# Side-chain swaps in a minibinder against thymidylate kinase

The target was thymidylate kinase from Lentisphaerota.

Target sequence: MPGEKNSRNDRKKEMTRGFFITFEGMEGSGKSTQIQMLADSLAGEREIIVTRSPGGTPIAEKIRDILKIRDPREEVMPETELLLFAACHSQMTSHLVAPALKRGAVILCDRFYDSTMAYQGYARTLNRDFVAEINAFSCRGITPDLTLVLDLDPAEGIRRSHARASAEEVAGDRFDSEKMQFHHDVRNAFLDLAAKEPERFAVIDAGKTAEEVHRQIMEAVHARLEAL

Starting binder: SLEEEIKEIIFAKFEKFLLNNPHILKLSDKELKRLYKIIKKHYGGDYFDDDDDDDDEEEFEEVVKIVKIAKKIVKKKQ

Predicted complex (target, then binder):
Amino acid sequence: MPGEKNSRNDRKKEMTRGFFITFEGMEGSGKSTQIQMLADSLAGEREIIVTRSPGGTPIAEKIRDILKIRDPREEVMPETELLLFAACHSQMTSHLVAPALKRGAVILCDRFYDSTMAYQGYARTLNRDFVAEINAFSCRGITPDLTLVLDLDPAEGIRRSHARASAEEVAGDRFDSEKMQFHHDVRNAFLDLAAKEPERFAVIDAGKTAEEVHRQIMEAVHARLEAL
Amino acid sequence: SLEEEIKEIIFAKFEKFLLNNPHILKLSDKELKRLYKIIKKHYGGDYFDDDDDDDDEEEFEEVVKIVKIAKKIVKKKQ
Repeated sequence: MPGEKNSRNDRKKEMTRGFFITFEGMEGSGKSTQIQMLADSLAGEREIIVTRSPGGTPIAEKIRDILKIRDPREEVMPETELLLFAACHSQMTSHLVAPALKRGAVILCDRFYDSTMAYQGYARTLNRDFVAEINAFSCRGITPDLTLVLDLDPAEGIRRSHARASAEEVAGDRFDSEKMQFHHDVRNAFLDLAAKEPERFAVIDAGKTAEEVHRQIMEAVHARLEAL
Repeated sequence: SLEEEIKEIIFAKFEKFLLNNPHILKLSDKELKRLYKIIKKHYGGDYFDDDDDDDDEEEFEEVVKIVKIAKKIVKKKQ
């Protein structure tokens, strides 16, 4: 009897569950700042892995470089783009995420396959069922435990970006409207995904100060860790 | 009525979603109704006709009530 109980306690201590956290949201929503603040808050308690998608492994970083190429002779087709994102996810989950989870690490990932759904599925209107199947296939059953959507009104996000620019650089109404609609489409995509998977997603008010946003994130993280 | 029982479950899911994500309560009623319809389709599946517009006014009134209740609860927790 004593050995069995002690063995279970030691096994739990030795096999602390890994935790996969992804950060989603518009450019300018503060993901990088919040990832660093969360990493700092968890430091010393757990092994912390900070990474990004696409990227995170030697091969996935090379694929990321291809995705960033702009060659006027040959544009990257939307289908090719989707497959390259999936290839990154495949390499990343097998070589970085899965091993880190087995070690009991907490992974903080700047974007993941929810970005692929939001941008390629919703905003670029690729077939969403197929995007979902590709995401599942490439990730080999690995899913985020918590996805933090740093939600920001697109108008506020543009205003925050322009707060550091000179006033004479402000664009006209029409160009702002087209960019604004794209940002609204992506925002709505993340909110729709959160509504479909409310247990996995937490929607964070990114319009607050960095410290207030961090407090919201810590609440969401602690709520999920306590549920384990 | 099975359909009414499923609607009650969907309303509860929507309320829980709002309470777990209080920031969303700042959205317009139109945007909140859209999110409700996403939850309804996700959990309701084939039980509801997409063209059932005559019932939408009563259902929309209930969605608005749920939003008001969620706002009160969130304020009370502060």

Every structure and binding effect described here was predicted by computation, not measured.

## Contacts around target Ala195, Pro198 and Val203

In step 1, the binder's Tyr43→Gln variant was predicted to perform worse against the target than the running best, the starting design. Tyr43, in helix 3, had only grazed target Lys196 and Pro198. Glutamine packed against Pro198, and binder Phe17 and His23 gained packing. However, the hydrogen bonds from His23 to target Asp205 and from binder His42 to the target Lys196 backbone disappeared, perhaps outweighing those gains.

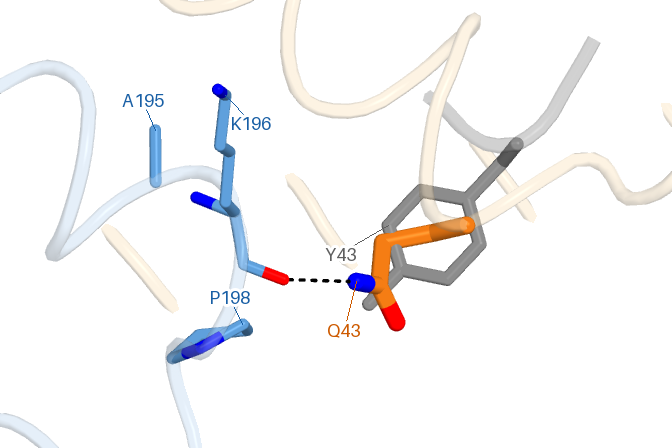
Tyr43→Gln, with the old side chain gray, the new one orange, and target Ala195, Lys196 and Pro198 blue. Dashes in these pictures mark polar contacts in a single prediction; the discussion ignores those that don't recur across predictions.

The Ile24→Asp variant of step 2 looked like a far worse binder in the model. Ile24, in helix 2, had rested on target Val203, and no reliable complex emerged with aspartate, plausibly because burying a charge against valine is costly.

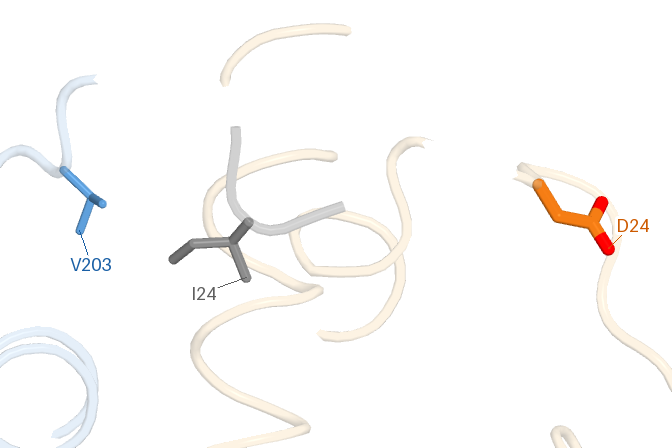
Ile24→Asp, overlaid on the earlier pose beside target Val203.

In step 3, Phe17→Asn with Ile24→Pro rendered predicted binding far weaker, leaving placement uncertain. Phe17, in helix 1, had covered target Ala194 and Ala195. Asparagine offers less nonpolar surface and proline can distort a helix, so either swap could have been responsible.

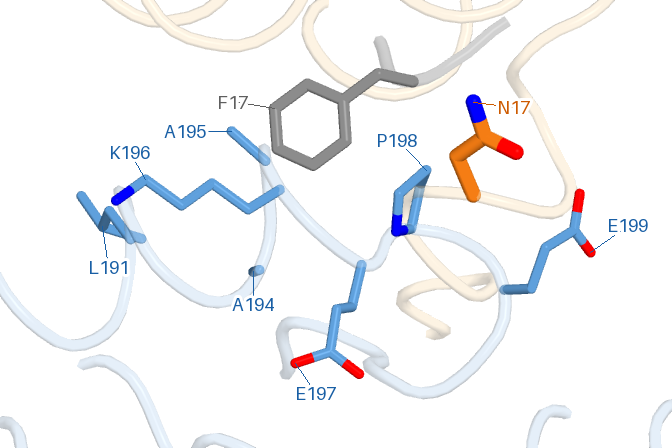
Phe17→Asn, overlaid on the earlier pose near target Ala194 and Ala195.

Between the running best and step 4's Leu35→Met variant, neither was the better predicted binder. Methionine preserved this helix 3 contact with target Leu191 and also reached Ala195, while binder Arg34 lost its packing on target Asn188. The site appeared to tolerate another flexible, nonpolar shape, but leucine was retained.

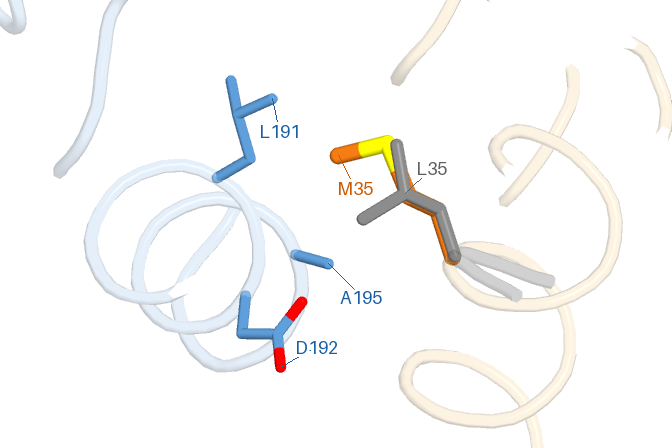
Leu35→Met beside target Leu191, Asp192 and Ala195.

## The target helix from Arg187 to Lys196 and its flanks

In step 5, the Leu27→Ala and Arg34→Lys variant was computed to perform far worse, with no dependable binding mode. The binder's loop residue Leu27 had brushed target Arg187 and Leu191, while Arg34, in helix 3, had hydrogen-bonded to target Asn188 and formed a salt bridge with Asp192. Lysine keeps the charge but may not span both partners, although its effect was not isolated.

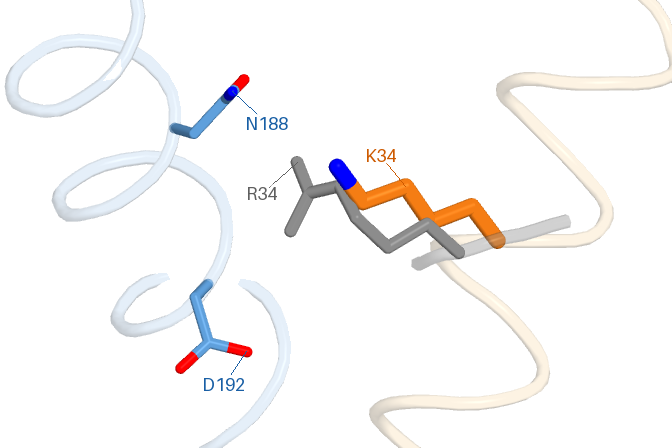
Arg34→Lys beside target Asn188 and Asp192.

Step 6's Ile38→Lys variant looked like a worse binder in the prediction. Lysine kept isoleucine's packing from helix 3 onto target Asp192 and Lys196 and added Ala195, but the salt bridge between binder Lys16 and target Glu199 was lost. That loss, or the extra positive charge near Lys196, may have been the cost.

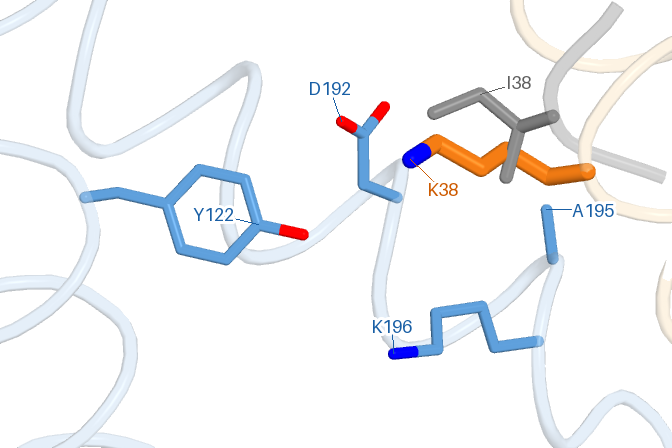
Ile38→Lys among target Tyr122, Asp192, Ala195 and Lys196.

In step 7, His23→Phe, Leu27→Arg and Leu35→Glu made expected binding far less potent, and the complex was unresolved. Phenylalanine could not reproduce the hydrogen bonds from His23, in helix 2, to target Asp151 and Asp205. The other swaps put charges where leucines had met target Leu191, offering further possible causes.

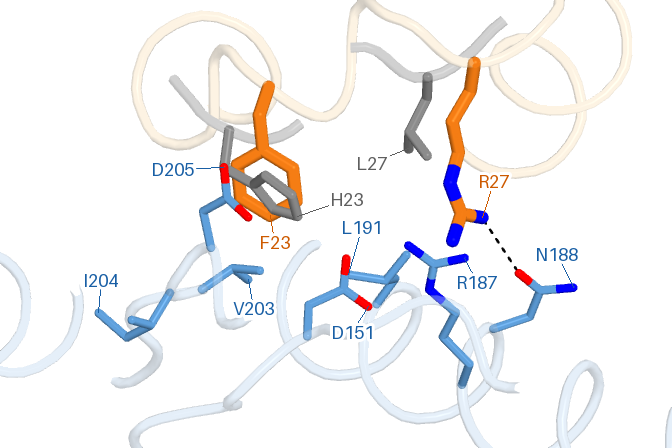
His23→Phe and Leu27→Arg near target Asp151, Arg187, Leu191 and Asp205.

Step 8 paired Ile24→Leu with Leu27→Tyr, and the prediction favored neither this variant nor the running best. Tyrosine turned a marginal contact into packing on target Arg187 and Leu191, with hydrogen bonds to Asp151 and Arg187. Binder Leu24, however, only skimmed target Leu191 and Val203, and Arg34 lost its hydrogen bond to target Asn188. Gains and losses may have cancelled, and the pair was not kept.

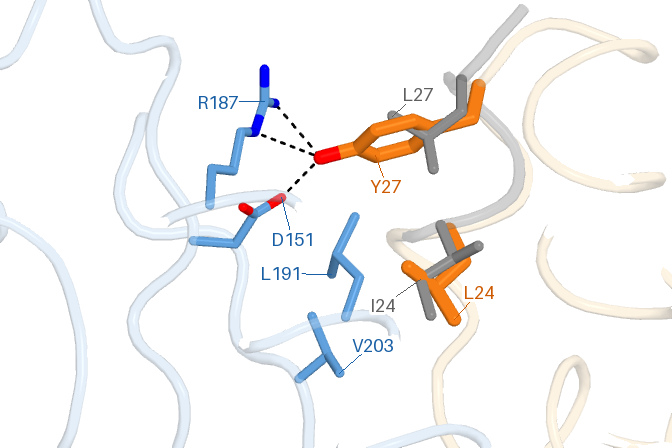
Leu27→Tyr and Ile24→Leu near target Asp151, Arg187, Leu191 and Val203.

## The target's alanine patch and neighboring strand

In step 9, the Phe17→Ser, Ile39→Leu and Tyr43→Ser variant was predicted to perform far worse and could not be placed reliably. Phe17 and Ile39, the latter in helix 3, had both lain against target Ala195. Removing two aromatic rings and reshaping Ile39 probably thinned the nonpolar cover in this region.

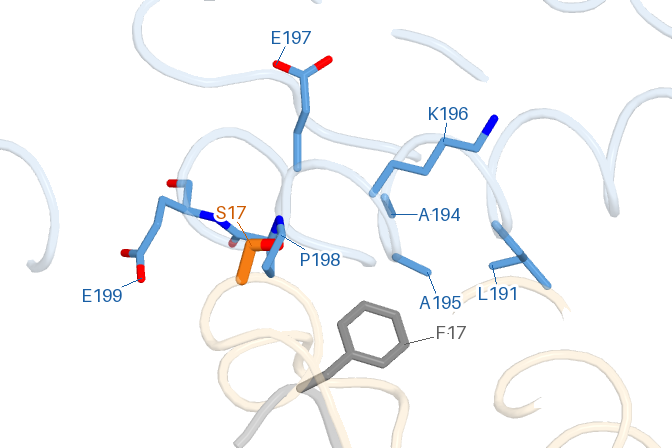
Phe17→Ser, overlaid on the earlier pose near target Ala194, Ala195 and Pro198.

With Phe17→His, Leu35→Met and His42→Phe, step 10 looked like a far worse binder, its modelled position uncertain. Leu35→Met alone had been neutral, which pointed toward the other swaps. Histidine would bring polarity to target Ala194 and Ala195, while phenylalanine's side chain could not replace the hydrogen bond from His42, in helix 3, to the target Lys196 backbone.

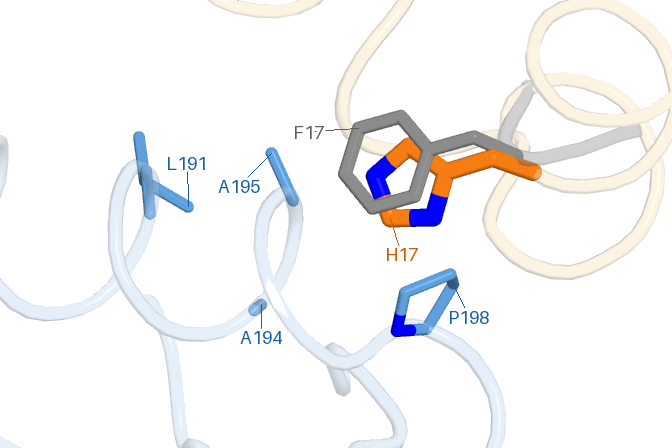
Phe17→His beside target Leu191, Ala194, Ala195 and Pro198.

In step 11, Phe17→Gln and His23→Lys left predicted binding far weaker, without a trustworthy complex. Lysine could in principle complement target Asp151 and Asp205, but both swaps traded a packed ring for a flexible polar chain, and their effects could not be separated.

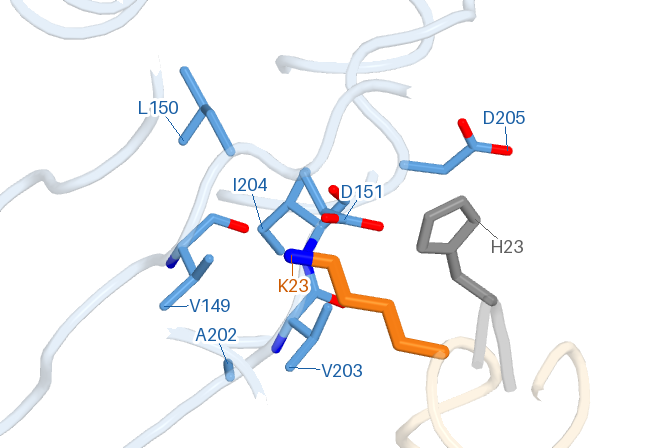
His23→Lys, overlaid on the earlier pose near target Asp151, Val203 and Asp205.

Of step 12's Asn21→Leu and Ile38→His variant and the running best, the latter was by far the better predicted binder. The variant's orientation was undetermined. The binder's loop residue Asn21 had hydrogen-bonded to the backbone of target Val203, which a leucine side chain cannot do, and histidine may have fitted poorly between target Asp192 and Lys196.

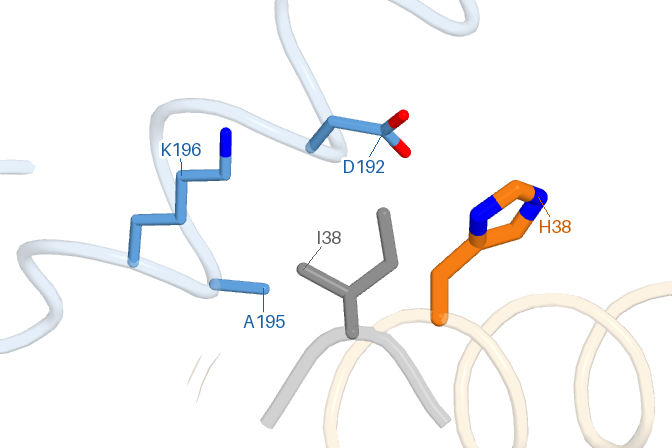
Ile38→His, overlaid on the earlier pose near target Asp192, Ala195 and Lys196.

In step 13, the Leu35→His variant was computed to perform far worse, with no well-defined complex. Since leucine and methionine had served about equally against target Leu191, this site seemed to prefer a nonpolar chain to a rigid polar ring.

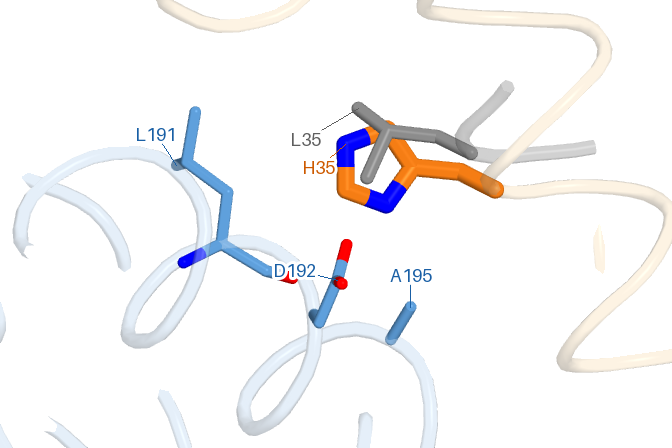
Leu35→His beside target Leu191, Asp192 and Ala195.

## Contacts around target Asp192 and Asp205

Step 14's His23→Val and Ile38→Thr variant looked like a far better binder in the model and became the running best. Valine gave up histidine's hydrogen bonds to target Asp151 and Asp205 and packed against Val203 and Asp205. Threonine kept the packing on target Asp192 and Lys196 and added a hydrogen bond to Asp192. A compact nonpolar fit on the strand, the new hydroxyl, or both could explain the gain.

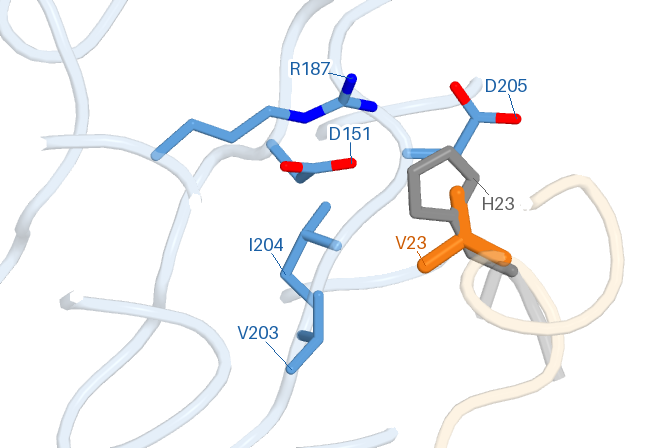
His23→Val near target Asp151, Val203 and Asp205.

In step 15, Asn21→Val, Thr38→Lys and Tyr43→Gly rendered expected binding far less potent, and no credible arrangement emerged. In the new running best, the replaced residues had hydrogen-bonded to the target's Val203 backbone, Asp192 and Lys196 backbone, respectively. Disturbing those bonds probably mattered, and glycine may also have loosened helix 3.

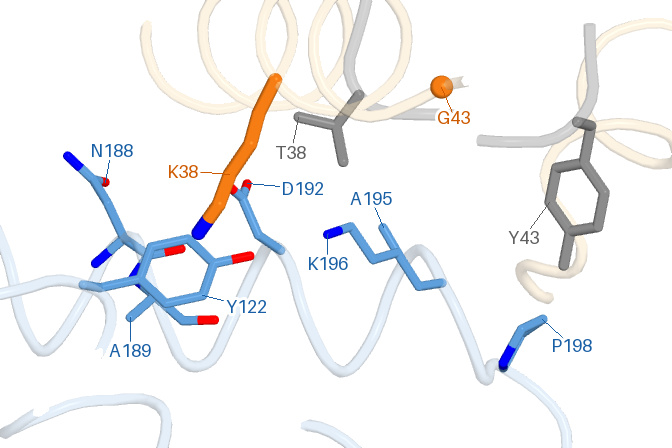
Tyr43→Gly and Thr38→Lys, overlaid on the earlier pose near target Asp192, Lys196 and Pro198.

Between step 16's Thr38→Asp variant and the running best, the prediction strongly favored the running best. Aspartate packed against target Ala195 and Lys196 but replaced the hydrogen bond to target Asp192 with a nearby negative charge. Repulsion between the carboxylates was the likely penalty.

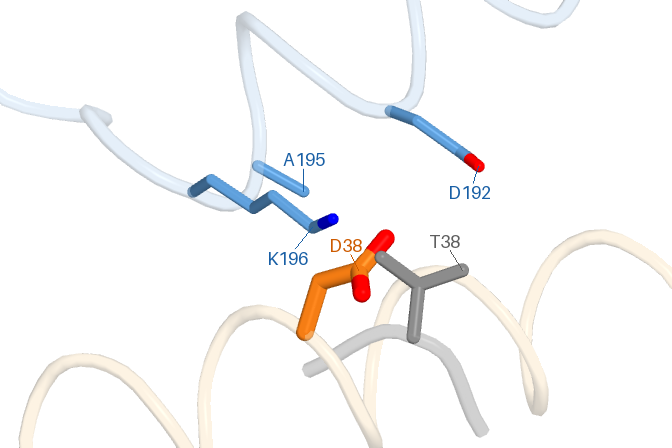
Thr38→Asp beside target Asp192, Ala195 and Lys196.

## The target surface from Leu191 to Pro198

In step 17, the Ile39→Met variant was predicted to perform better than the running best and replaced it. Both side chains packed against target Ala195, so the contacts did not explain the improvement.

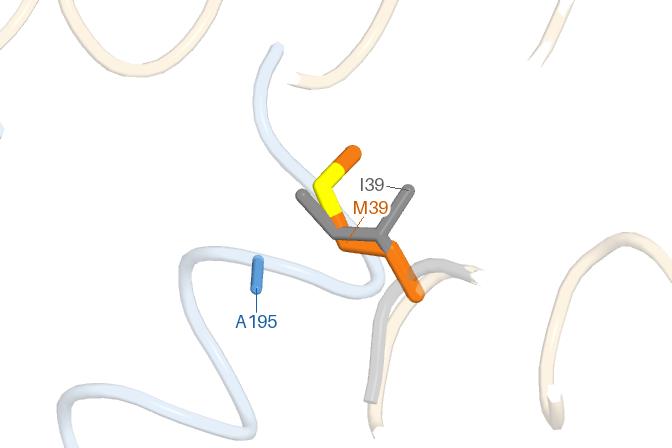
Ile39→Met beside target Ala195.

Step 18's Ile24→Leu, Thr38→Val and Tyr43→Phe variant looked like a better binder in the prediction and was carried forward. Position 24 shifted its packing from target Val203 to Leu191. Valine lost the hydrogen bond to target Asp192 but still packed on it and on Lys196. Phenylalanine exchanged tyrosine's bond to the Lys196 backbone for packing on target Pro198, which binder Phe17 now also reached. Together, the added nonpolar contacts may have outweighed the lost hydrogen bonds.

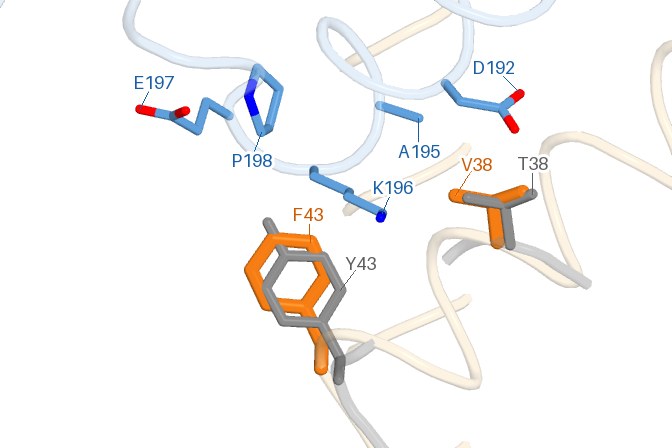
Thr38→Val and Tyr43→Phe near target Asp192, Lys196 and Pro198.

## The interface as a whole

The step 18 design was the best overall, with a confidently modelled interface and far better predicted binding than the start. Its net swaps were His23→Val, Ile24→Leu, Ile38→Val, Ile39→Met and Tyr43→Phe.

Final binder: SLEEEIKEIIFAKFEKFLLNNPVLLKLSDKELKRLYKVMKKHFGGDYFDDDDDDDDEEEFEEVVKIVKIAKKIVKKKQ

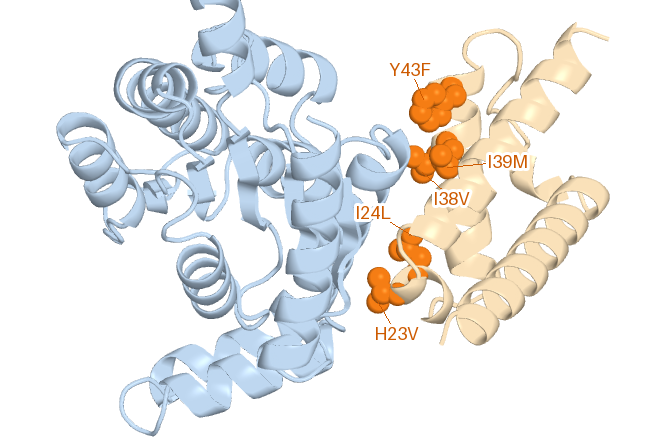
The final complex, with the target pale blue, the binder pale orange, and side chains differing from the start as orange spheres.

The predictions favored nonpolar cover over target Leu191, Ala194, Ala195, Pro198 and Val203. The binder supplied it through phenylalanines at 17 and 43, valine at 23, leucine or isoleucine at 24, leucine or methionine at 35, and methionine at 39. At 38, between target Asp192 and Lys196, the leading designs carried small, uncharged threonine or valine.

Polar contacts bordered this core. Binder Asn21 and His42 hydrogen-bonded to the target backbone, while Lys16, Lys26 and Arg34 paired with target Glu199, Asp205 and Asp192, respectively. Support for keeping Phe17, Asn21, Arg34 and His42 came only from combined swaps, and the two lysines were never varied. Single swaps gave the clearest guidance on what to avoid in the binder: the predictions disfavored aspartate at 24, histidine at 35, glutamine at 43, and a charge of either sign at 38.